# Editing an antibody Fv against Listeria lmo2392

The target is the UPF0349 protein lmo2392 from Listeria monocytogenes serovar 1/2a.

Target sequence: MNPIVEFCVNNLASGADAAFAKLDADDNLDVIEYDCLTYCDLCATSLFALVDGEVVRGETAEELVANIYTFLEENPF

Starting Fv: VH: QVQLVQSGAEVKKPGASVKVSCKAFGYTFTSHGMHWVRQAPGQGLEWVGWISRRSGRTNYAQKFQGRVTMTRDTSISTAYMELSRLRSDDTAVYYCARQGSGDIDLDIWGQGTMVTVSS VL: DIQMTQSPSSVSASVGDRVTIACRASESISSELNWYQQRPGKAPQLLIYAASNLQSGVPSRFSGSGSGTDFTLTINSLQPEDFATYYCQQYLEFPSTFGGGTKLEIK

The predicted pose of the binder on its target:
Amino acid sequence: MNPIVEFCVNNLASGADAAFAKLDADDNLDVIEYDCLTYCDLCATSLFALVDGEVVRGETAEELVANIYTFLEENPF
Amino acid sequence: QVQLVQSGAEVKKPGASVKVSCKAFGYTFTSHGMHWVRQAPGQGLEWVGWISRRSGRTNYAQKFQGRVTMTRDTSISTAYMELSRLRSDDTAVYYCARQGSGDIDLDIWGQGTMVTVSS
Amino acid sequence: DIQMTQSPSSVSASVGDRVTIACRASESISSELNWYQQRPGKAPQLLIYAASNLQSGVPSRFSGSGSGTDFTLTINSLQPEDFATYYCQQYLEFPSTFGGGTKLEIK
């Protein structure tokens, strides 16, 4: 089973689409978008995704991607 | 062997729409995202937008927002870009370009489709 | 949006010369930069990805370097087939943006 990376549509529109595009290319990840993840404060202040249900943040799309892969290495499923 | 083949040149009047097709050969179409890039005569490259490989999520450059629609038909391995309310400064060659593995490198490009907008 | 500035806009050089083309980002893009070659009347072709990695099939006379805001493409021992326009592209964020291009003419 692949790790699940979930993006909020509003956060994608605020700048996370480049991270989505990079992660979506990885066949070892299931990358999914939802209309709302109920993290409105995070949407307003940072880029983020849920990785197997855990919040991972970044100030840029590159930092977010790097932090997601770091999380996956430290939390293998 | 891997290639992208685009539809032929189009001549349009201002206010019309154009839909450019981009058919993929030699790879699994749903394994790669697709970007669209245009080039006005004698000018540089301008990113138009992207469509994701599986979900069909799109992101468009702001100047095209509301006028461009990117779609795909996975059953025939074809991506489309439709641009509406055309004006003379939309005259350009429009390229589809495949997103490479694991990053946003545009590793395979279509031959380009000339769209000419003139009254 | 991240602006990419290329210099020079054009250059004339002889076969065998070493040519360097610069690309500058308006803000740090780490190493999220590609280089493309476009021959007259043809679609662009990827040369370099992630600032410094040669795409498969690209001759070793091409190299890329830089990180942050300042990047270079170098062509060692220029060949007649290198007559083209070269573009850099940032992909740190959308909209992805290209430099204005550098036209290389062989003299």

The site centres on the target helix running through Asp17, Phe20, Ala21, Lys22 and Asp24. Around it lie Leu12, an acidic loop and strand carrying Asp26, Asp27, Asp30 and Glu33, and another helix bearing Glu62 and Tyr69.

Binder residues are marked VH or VL and numbered sequentially along each chain; unmarked residues belong to the target. Each variant is compared with the template, the best design so far. The first template is the starting Fv, which has no reliable placement on the target. Every structure, and every verdict on whether an edit helps, harms or maintains binding, is computed rather than measured.

## Variant 1: VH Arg57Leu + VH Gly100Met

This pair is predicted to be advantageous and becomes the template. The Fv now settles into a defined position, with VH Leu57 in CDR-H2 resting against Leu12 and Phe20, a natural match for a hydrophobic side chain. VH Met100 in CDR-H3 makes no lasting target contact. The leucine offers the more visible explanation, but the two contributions cannot be separated.

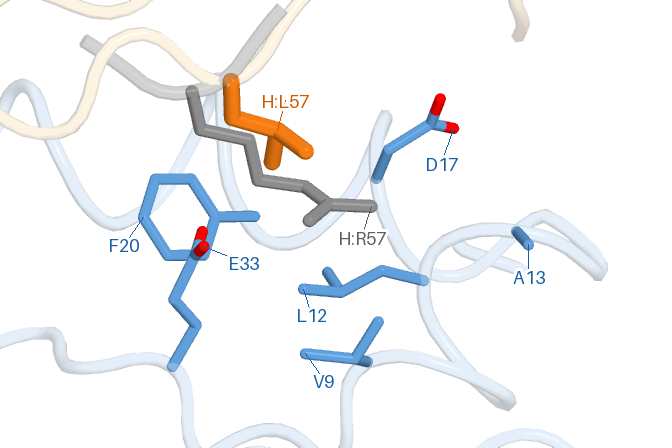
VH Arg57Leu, with the old side chain gray, the new one orange and target residues, including Leu12 and Phe20, blue. These views use one predicted model apiece and draw its polar contacts as dashes; the description keeps to bonds found in a majority of the models.

## Variant 2: VH Gly102Glu + VL Glu32Gln

The variant is inferior by the score. VL Glu32 in CDR-L1 forms a salt bridge with Lys22 while sitting near the like-charged Glu62; glutamine hydrogen-bonds to both instead. VH Glu102 in CDR-H3 lies against Lys22 without forming a replacement bridge. Losing that charge pairing may outweigh the salt bridges gained in CDR-H2, though either edit could be responsible.

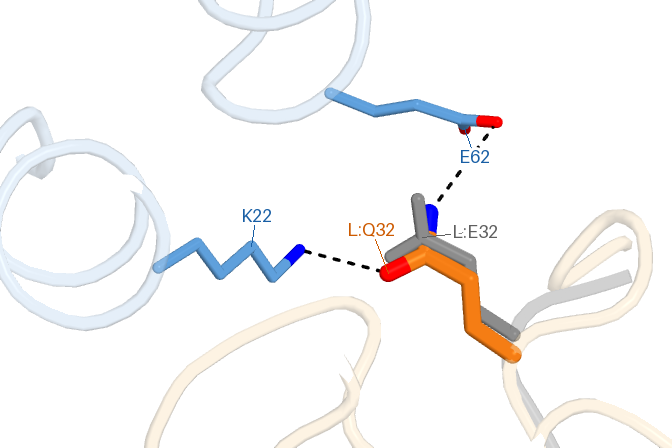
VL Glu32Gln beside target Lys22 and Glu62.

## Variant 3: VH Leu57Tyr

Tyrosine here is predicted to be severely damaging. Leucine sits against Leu12 and Phe20, whereas the edited Fv can no longer be placed with confidence. The larger ring may be hard to accommodate in this template, but there are no contacts to confirm that.

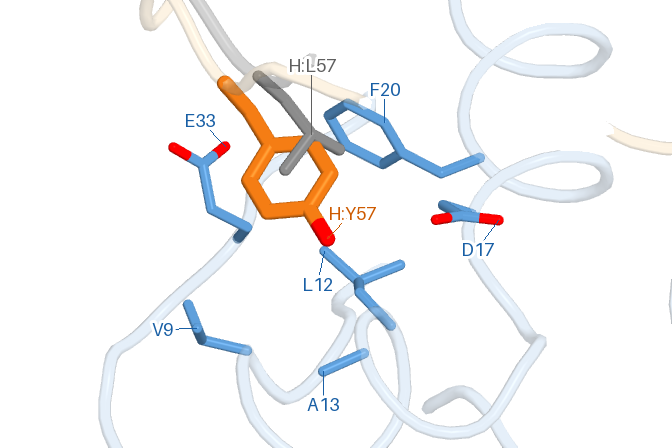
VH Leu57Tyr with target Leu12, Asp17, Phe20 and Glu33.

## Variant 4: VH Thr58His

By the score, this CDR-H2 edit is far inferior. The threonine only grazes Asp17, yet histidine leaves the complex without a dependable arrangement. So slight a contact does not explain the loss; an effect on loop shape is one possibility.

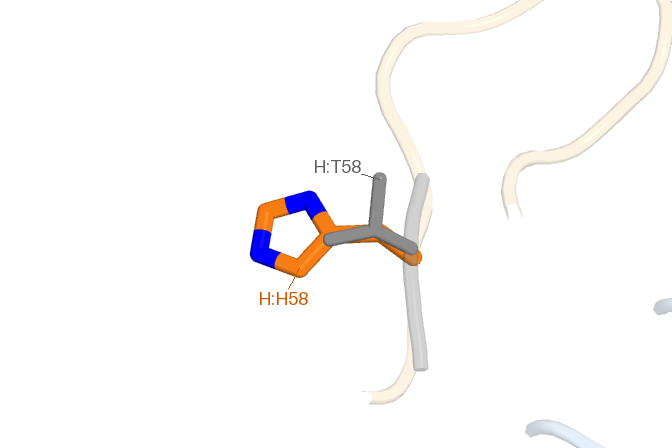
VH Thr58His, with no target residue near enough to draw.

## Variant 5: VH Gln99Ile + VH Ile104Trp + VL Ser30Lys

Together these edits are predicted to be damaging. In CDR-H3, VH Gln99 hydrogen-bonds to the backbone of Ala21, which an isoleucine side chain cannot do. VH Trp104 supplies its own bond to that backbone and keeps the packing on Ala21 and Lys22, while VL position 30 just brushes Glu62 before and after. The substitute bond may be a poorer fit, but the contacts identify no clear culprit.

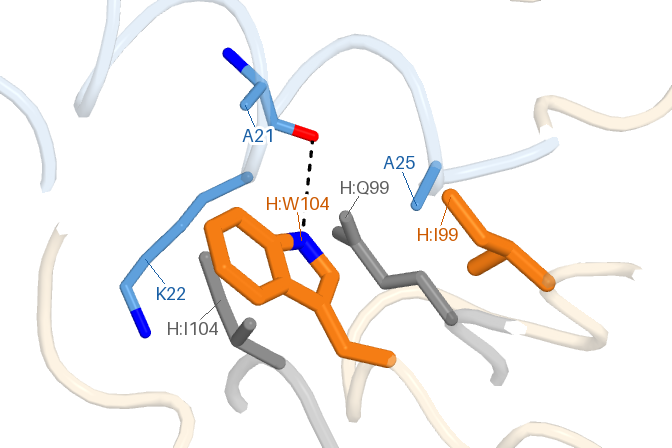
VH Ile104Trp + VH Gln99Ile near target Ala21, Lys22 and Ala25.

## Variant 6: VH Gly102Met + VH Ile104Asp

This pair is far inferior by the score, and no trustworthy complex emerges. In the template, VH Gly102 skims the helix and VH Ile104 covers Ala21 and Lys22. Aspartate would put a charge where a nonpolar side chain packs, probably at a cost in desolvation, although the added bulk of methionine may also matter.

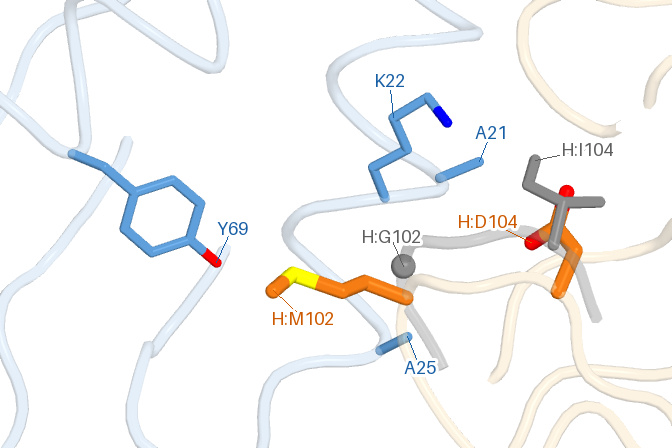
VH Gly102Met + VH Ile104Asp with target Ala21, Lys22, Ala25 and Tyr69.

## Variant 7: VH Leu57Tyr + VH Gly102Ile + VL Leu92Phe

The combination is superior by the score, and all three edits carry forward. VH Tyr57 retains Leu12 and Phe20 and extends to Glu33. VH Ile102 packs against Lys22 and Tyr69. In CDR-L3, VL Phe92 keeps leucine's contact with Glu62 and adds Thr60, though its backbone no longer bonds to Lys22. VH Arg53 shifts its salt bridge to Asp27, and VH Arg54 takes over at Asp24.

The same tyrosine is predicted to be severely damaging alone in variant 3, so its effect evidently depends on the accompanying edits.

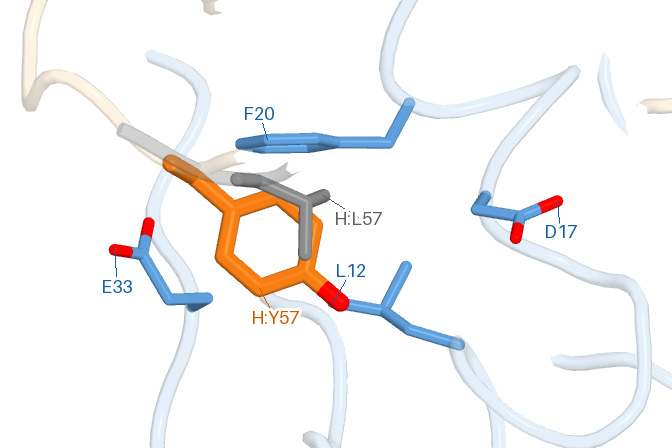
VH Leu57Tyr among target Leu12, Asp17, Phe20 and Glu33.

## Variant 8: VH Ile102Gly

Restoring glycine is predicted to be tolerated, and the template keeps isoleucine. Packing on Lys22 and Tyr69 dwindles to light touches on Lys22 and Ala25, so it appears dispensable. This sequence also differs from variant 3 only by VL Leu92Phe, which singles out that edit as sufficient to rescue the design carrying VH Tyr57.

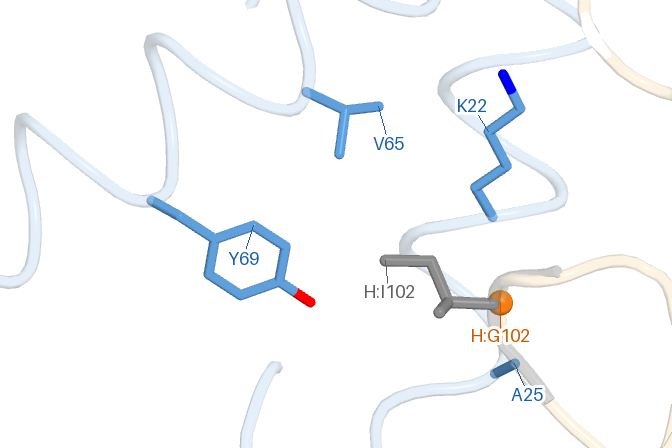
VH Ile102Gly with target Lys22, Ala25, Val65 and Tyr69.

## Variant 9: VH Asn59Ala

Alanine at this CDR-H2 position is predicted to be advantageous and joins the template. It gives up asparagine's hydrogen bond to Asp17 but still packs there. Meanwhile Asp24 gains packing from VH Trp50, a hydrogen bond from VH Ser52 and a bond to its backbone from VH Arg54. The smaller residue plausibly lets the loop seat better around Asp24, repaying the lost bond.

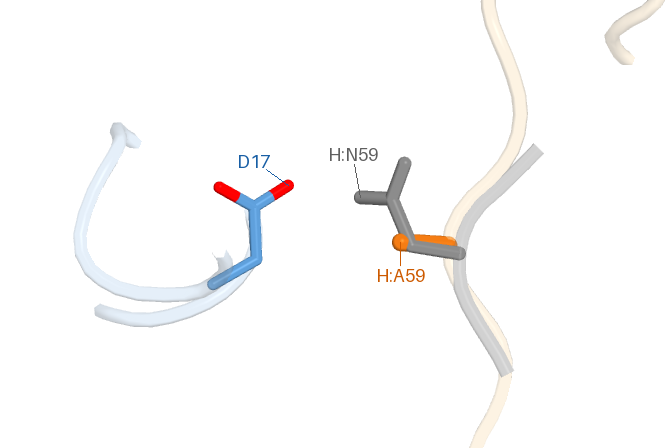
VH Asn59Ala next to target Asp17.

## Variant 10: VH Arg54Lys + VH Ser101Asp + VL Tyr91His

These edits are predicted to be strongly damaging. VH Arg54 forms a salt bridge with Asp24, lies against Val31 and bonds to the backbones of Asp24, Asp26 and Leu29; lysine scarcely reaches Asp24. VL His91 keeps its backbone bond to Lys22 but loses tyrosine's packing there. VH Asp101, like serine, hardly meets Ala25, though it brings negative charge toward an acidic surface. Any of these could contribute.

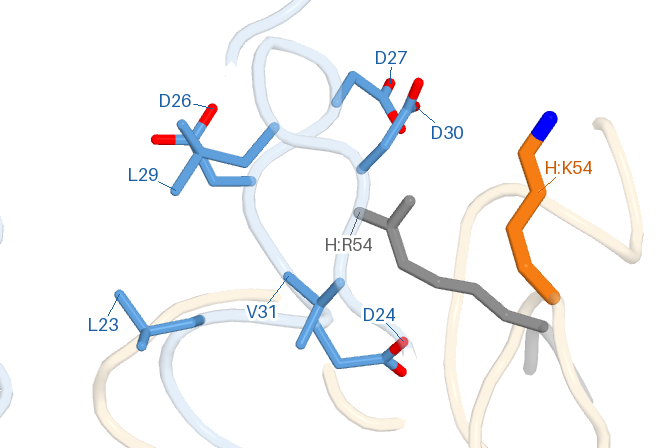
VH Arg54Lys with target Asp24, Asp26, Leu29, Asp30 and Val31.

## Variant 11: VH Ser55Asn + VH Tyr57Arg

The result is slightly inferior by the score. VH Asn55 preserves serine's hydrogen bond to Glu33. VH Arg57 gains salt bridges with Asp17 and Glu33 but leaves Phe20, and VH Trp50 parts from Asp24. The new charge pairs may not quite compensate for the lost aromatic packing.

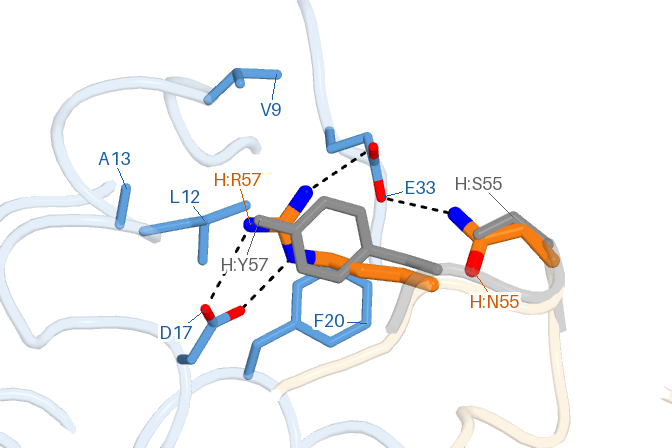
VH Tyr57Arg + VH Ser55Asn near target Leu12, Asp17, Phe20 and Glu33.

## Variant 12: VH Arg54Lys + VH Ser101Asp + VH Ile102Ala

This set is predicted to be damaging. VH Lys54 trades arginine's network for a salt bridge with Asp30, VH Asp101 remains peripheral, and VH Ala102 keeps Lys22 but not Tyr69. VH Trp50 and VH Ser52 also lose hold of Asp24. Since even glycine is tolerated at VH position 102, suspicion falls mainly on the other edits.

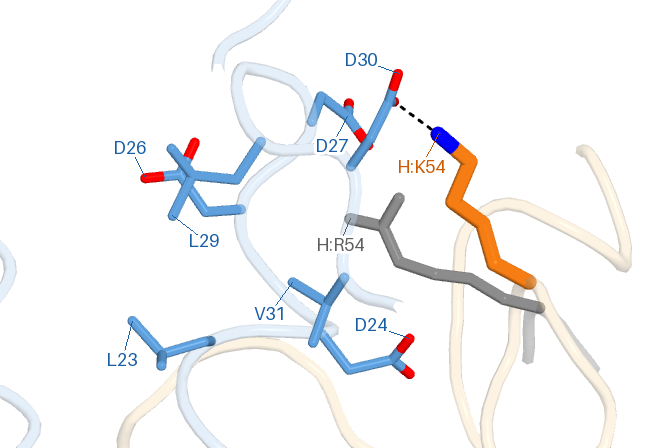
VH Arg54Lys beside target Asp24, Asp26, Leu29 and Asp30.

## Variant 13: VH Gly56Asn

Asparagine is predicted to be tolerated but is not carried forward. Neither residue at this CDR-H2 position steadily engages the target. Neighbouring VH Ser55 loses its hydrogen bond to Glu33, suggesting that this bond contributes little.

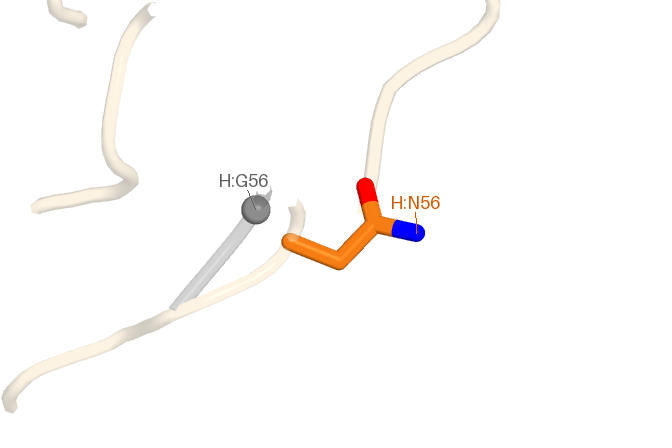
VH Gly56Asn, with no target residue within drawing distance.

## Variant 14: VL Phe94Tyr

Adding this hydroxyl in CDR-L3 makes the design far inferior by the score. Both rings lie on Asp17, Ala18 and Ala21, so the local contacts do not explain the drop. Farther away, VH Trp50, VH Ser52 and VH Arg54 each lose an interaction with Asp24. Perhaps the polar group fits poorly and shifts the Fv along the helix.

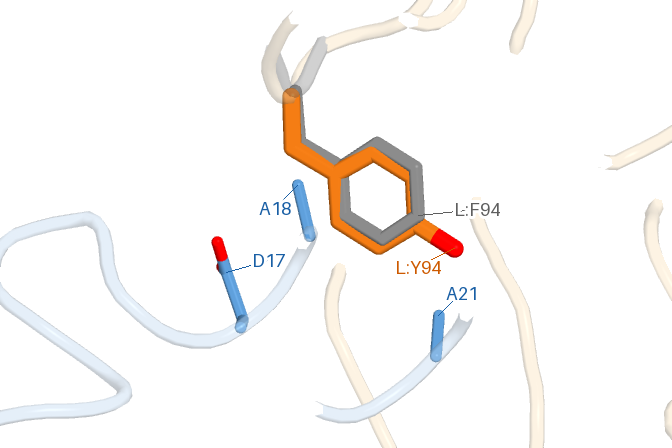
VL Phe94Tyr against target Asp17, Ala18 and Ala21.

## Variant 15: VH Trp50Ile

Replacing this CDR-H2 tryptophan is predicted to be highly damaging. Its broad ring spans Phe20, Ala21 and Asp24, whereas isoleucine merely brushes Ala21. VH Ser52 and VH Arg54 also lose contacts around Asp24. Hydrophobicity alone seems insufficient, and the position probably needs a large, flat surface.

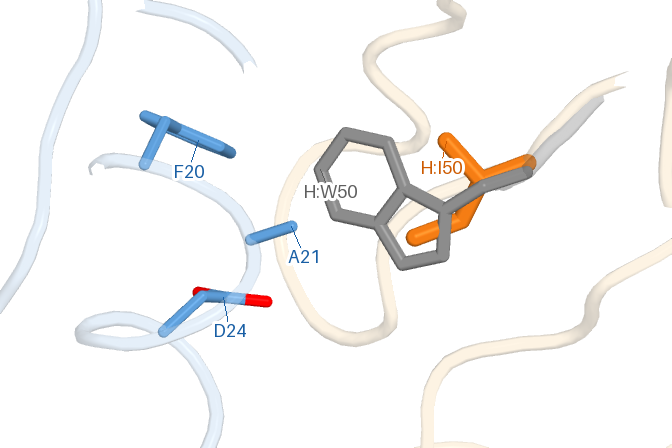
VH Trp50Ile with target Phe20, Ala21 and Asp24.

## Variant 16: VH Arg53Asn + VH Gln99Trp + VH Ser101Phe

By the score this variant is far inferior, and its position on the target is uncertain. It removes the side chains that pair VH Arg53 with Asp27 and bond VH Gln99 to the Ala21 backbone, while adding bulky rings to CDR-H3. Lost polar anchors and crowding are both plausible causes.

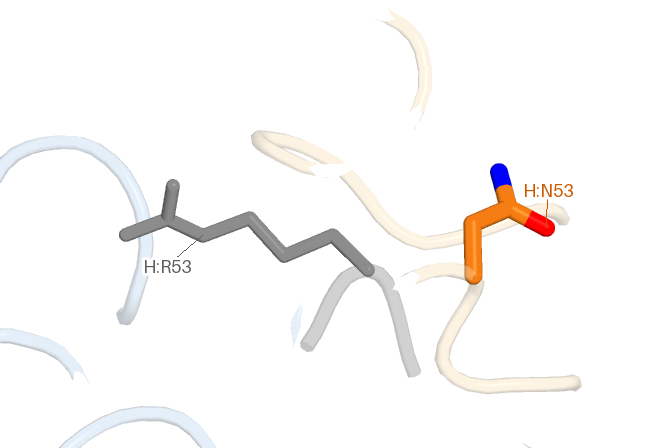
VH Arg53Asn, with the old binder laid onto the new pose and no target residue close enough to draw.

## Variant 17: VH Ser55Asn

On its own, this edit is predicted to be tolerated, and the template keeps serine. Either small polar side chain hydrogen-bonds to Glu33. That points to VH Tyr57Arg as the source of the slight decline in variant 11.

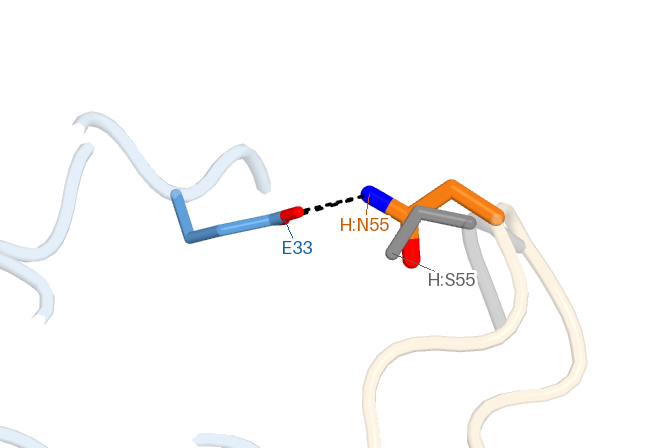
VH Ser55Asn beside target Glu33.

## Variant 18: VH Ile102Gly

Now made alongside VH Ala59, the reversion is about level with the template by the score, and isoleucine stays. Glycine again surrenders the packing on Lys22 and Tyr69. Several CDR-H2 contacts with Asp24 also disappear as VH Arg54 gains a salt bridge with Asp30. The same losses occur in variant 14, so they are unlikely to explain that large drop alone.

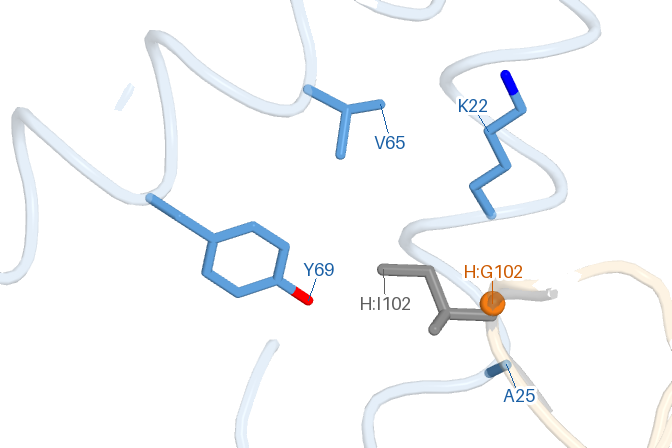
VH Ile102Gly near target Lys22, Ala25, Val65 and Tyr69.

## Variant 19: VH Arg54Lys

Lysine alone is predicted to be damaging. It keeps the positive charge and pairs with Asp30, but abandons Asp24, Val31 and the loop backbone. Arginine's flat guanidinium group can donate hydrogen bonds across a wider span, which probably suits this loop. The edit could account for variant 12, while the larger drop in variant 10 suggests an added cost from VL Tyr91His, which is never tested alone.

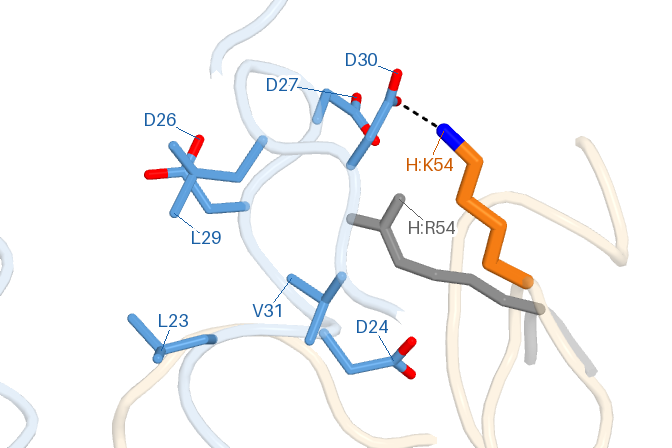
VH Arg54Lys among target Asp24, Asp26, Leu29, Asp30 and Val31.

## The resulting design

The best design is variant 9, which carries VH Arg57Tyr + VH Asn59Ala + VH Gly100Met + VH Gly102Ile + VL Leu92Phe. It is far superior to the starting Fv by the score, and its interface is predicted with confidence.

Final Fv: VH: QVQLVQSGAEVKKPGASVKVSCKAFGYTFTSHGMHWVRQAPGQGLEWVGWISRRSGYTAYAQKFQGRVTMTRDTSISTAYMELSRLRSDDTAVYYCARQMSIDIDLDIWGQGTMVTVSS VL: DIQMTQSPSSVSASVGDRVTIACRASESISSELNWYQQRPGKAPQLLIYAASNLQSGVPSRFSGSGSGTDFTLTINSLQPEDFATYYCQQYFEFPSTFGGGTKLEIK

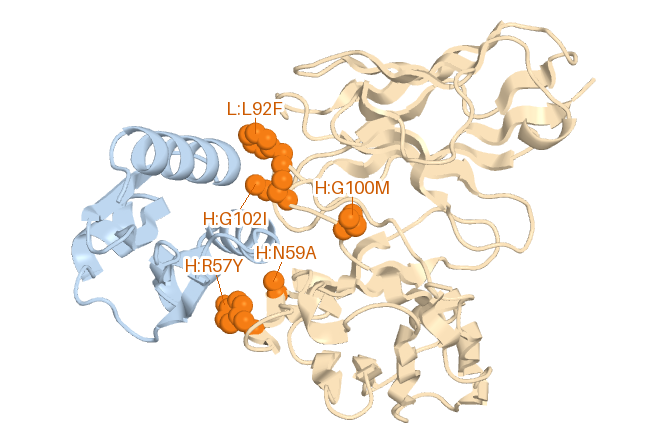
The whole final complex, with the target pale blue, the binder pale orange and side chains that differ from the start as orange spheres.

## What this target wants from a binder

The predictions favor aromatic cover over the central helix: tryptophan at VH 50 across Phe20, Ala21 and Asp24, and phenylalanine at VL 94 over Asp17, Ala18 and Ala21. Leu12 and Phe20 suit leucine at VH 57, or tyrosine when VL Phe92 is present to lie on Thr60 and Glu62. A small alanine is preferred to asparagine at VH 59.

At the acidic loop they favor arginine at VH 54, apparently for its hydrogen bonding as well as its charge. Combined edits suggest, less firmly, keeping VH Arg53 at Asp27, VH Gln99 at the Ala21 backbone, and VL Glu32, VL Tyr91 and VH Ile104 around Lys22. VH positions 55, 56 and 102 allow some variation.

The predictions argue against shrinking VH Trp50, placing histidine at VH 58, and assuming that conservative swaps are safe: both lysine at VH 54 and tyrosine at VL 94 are expected to weaken binding.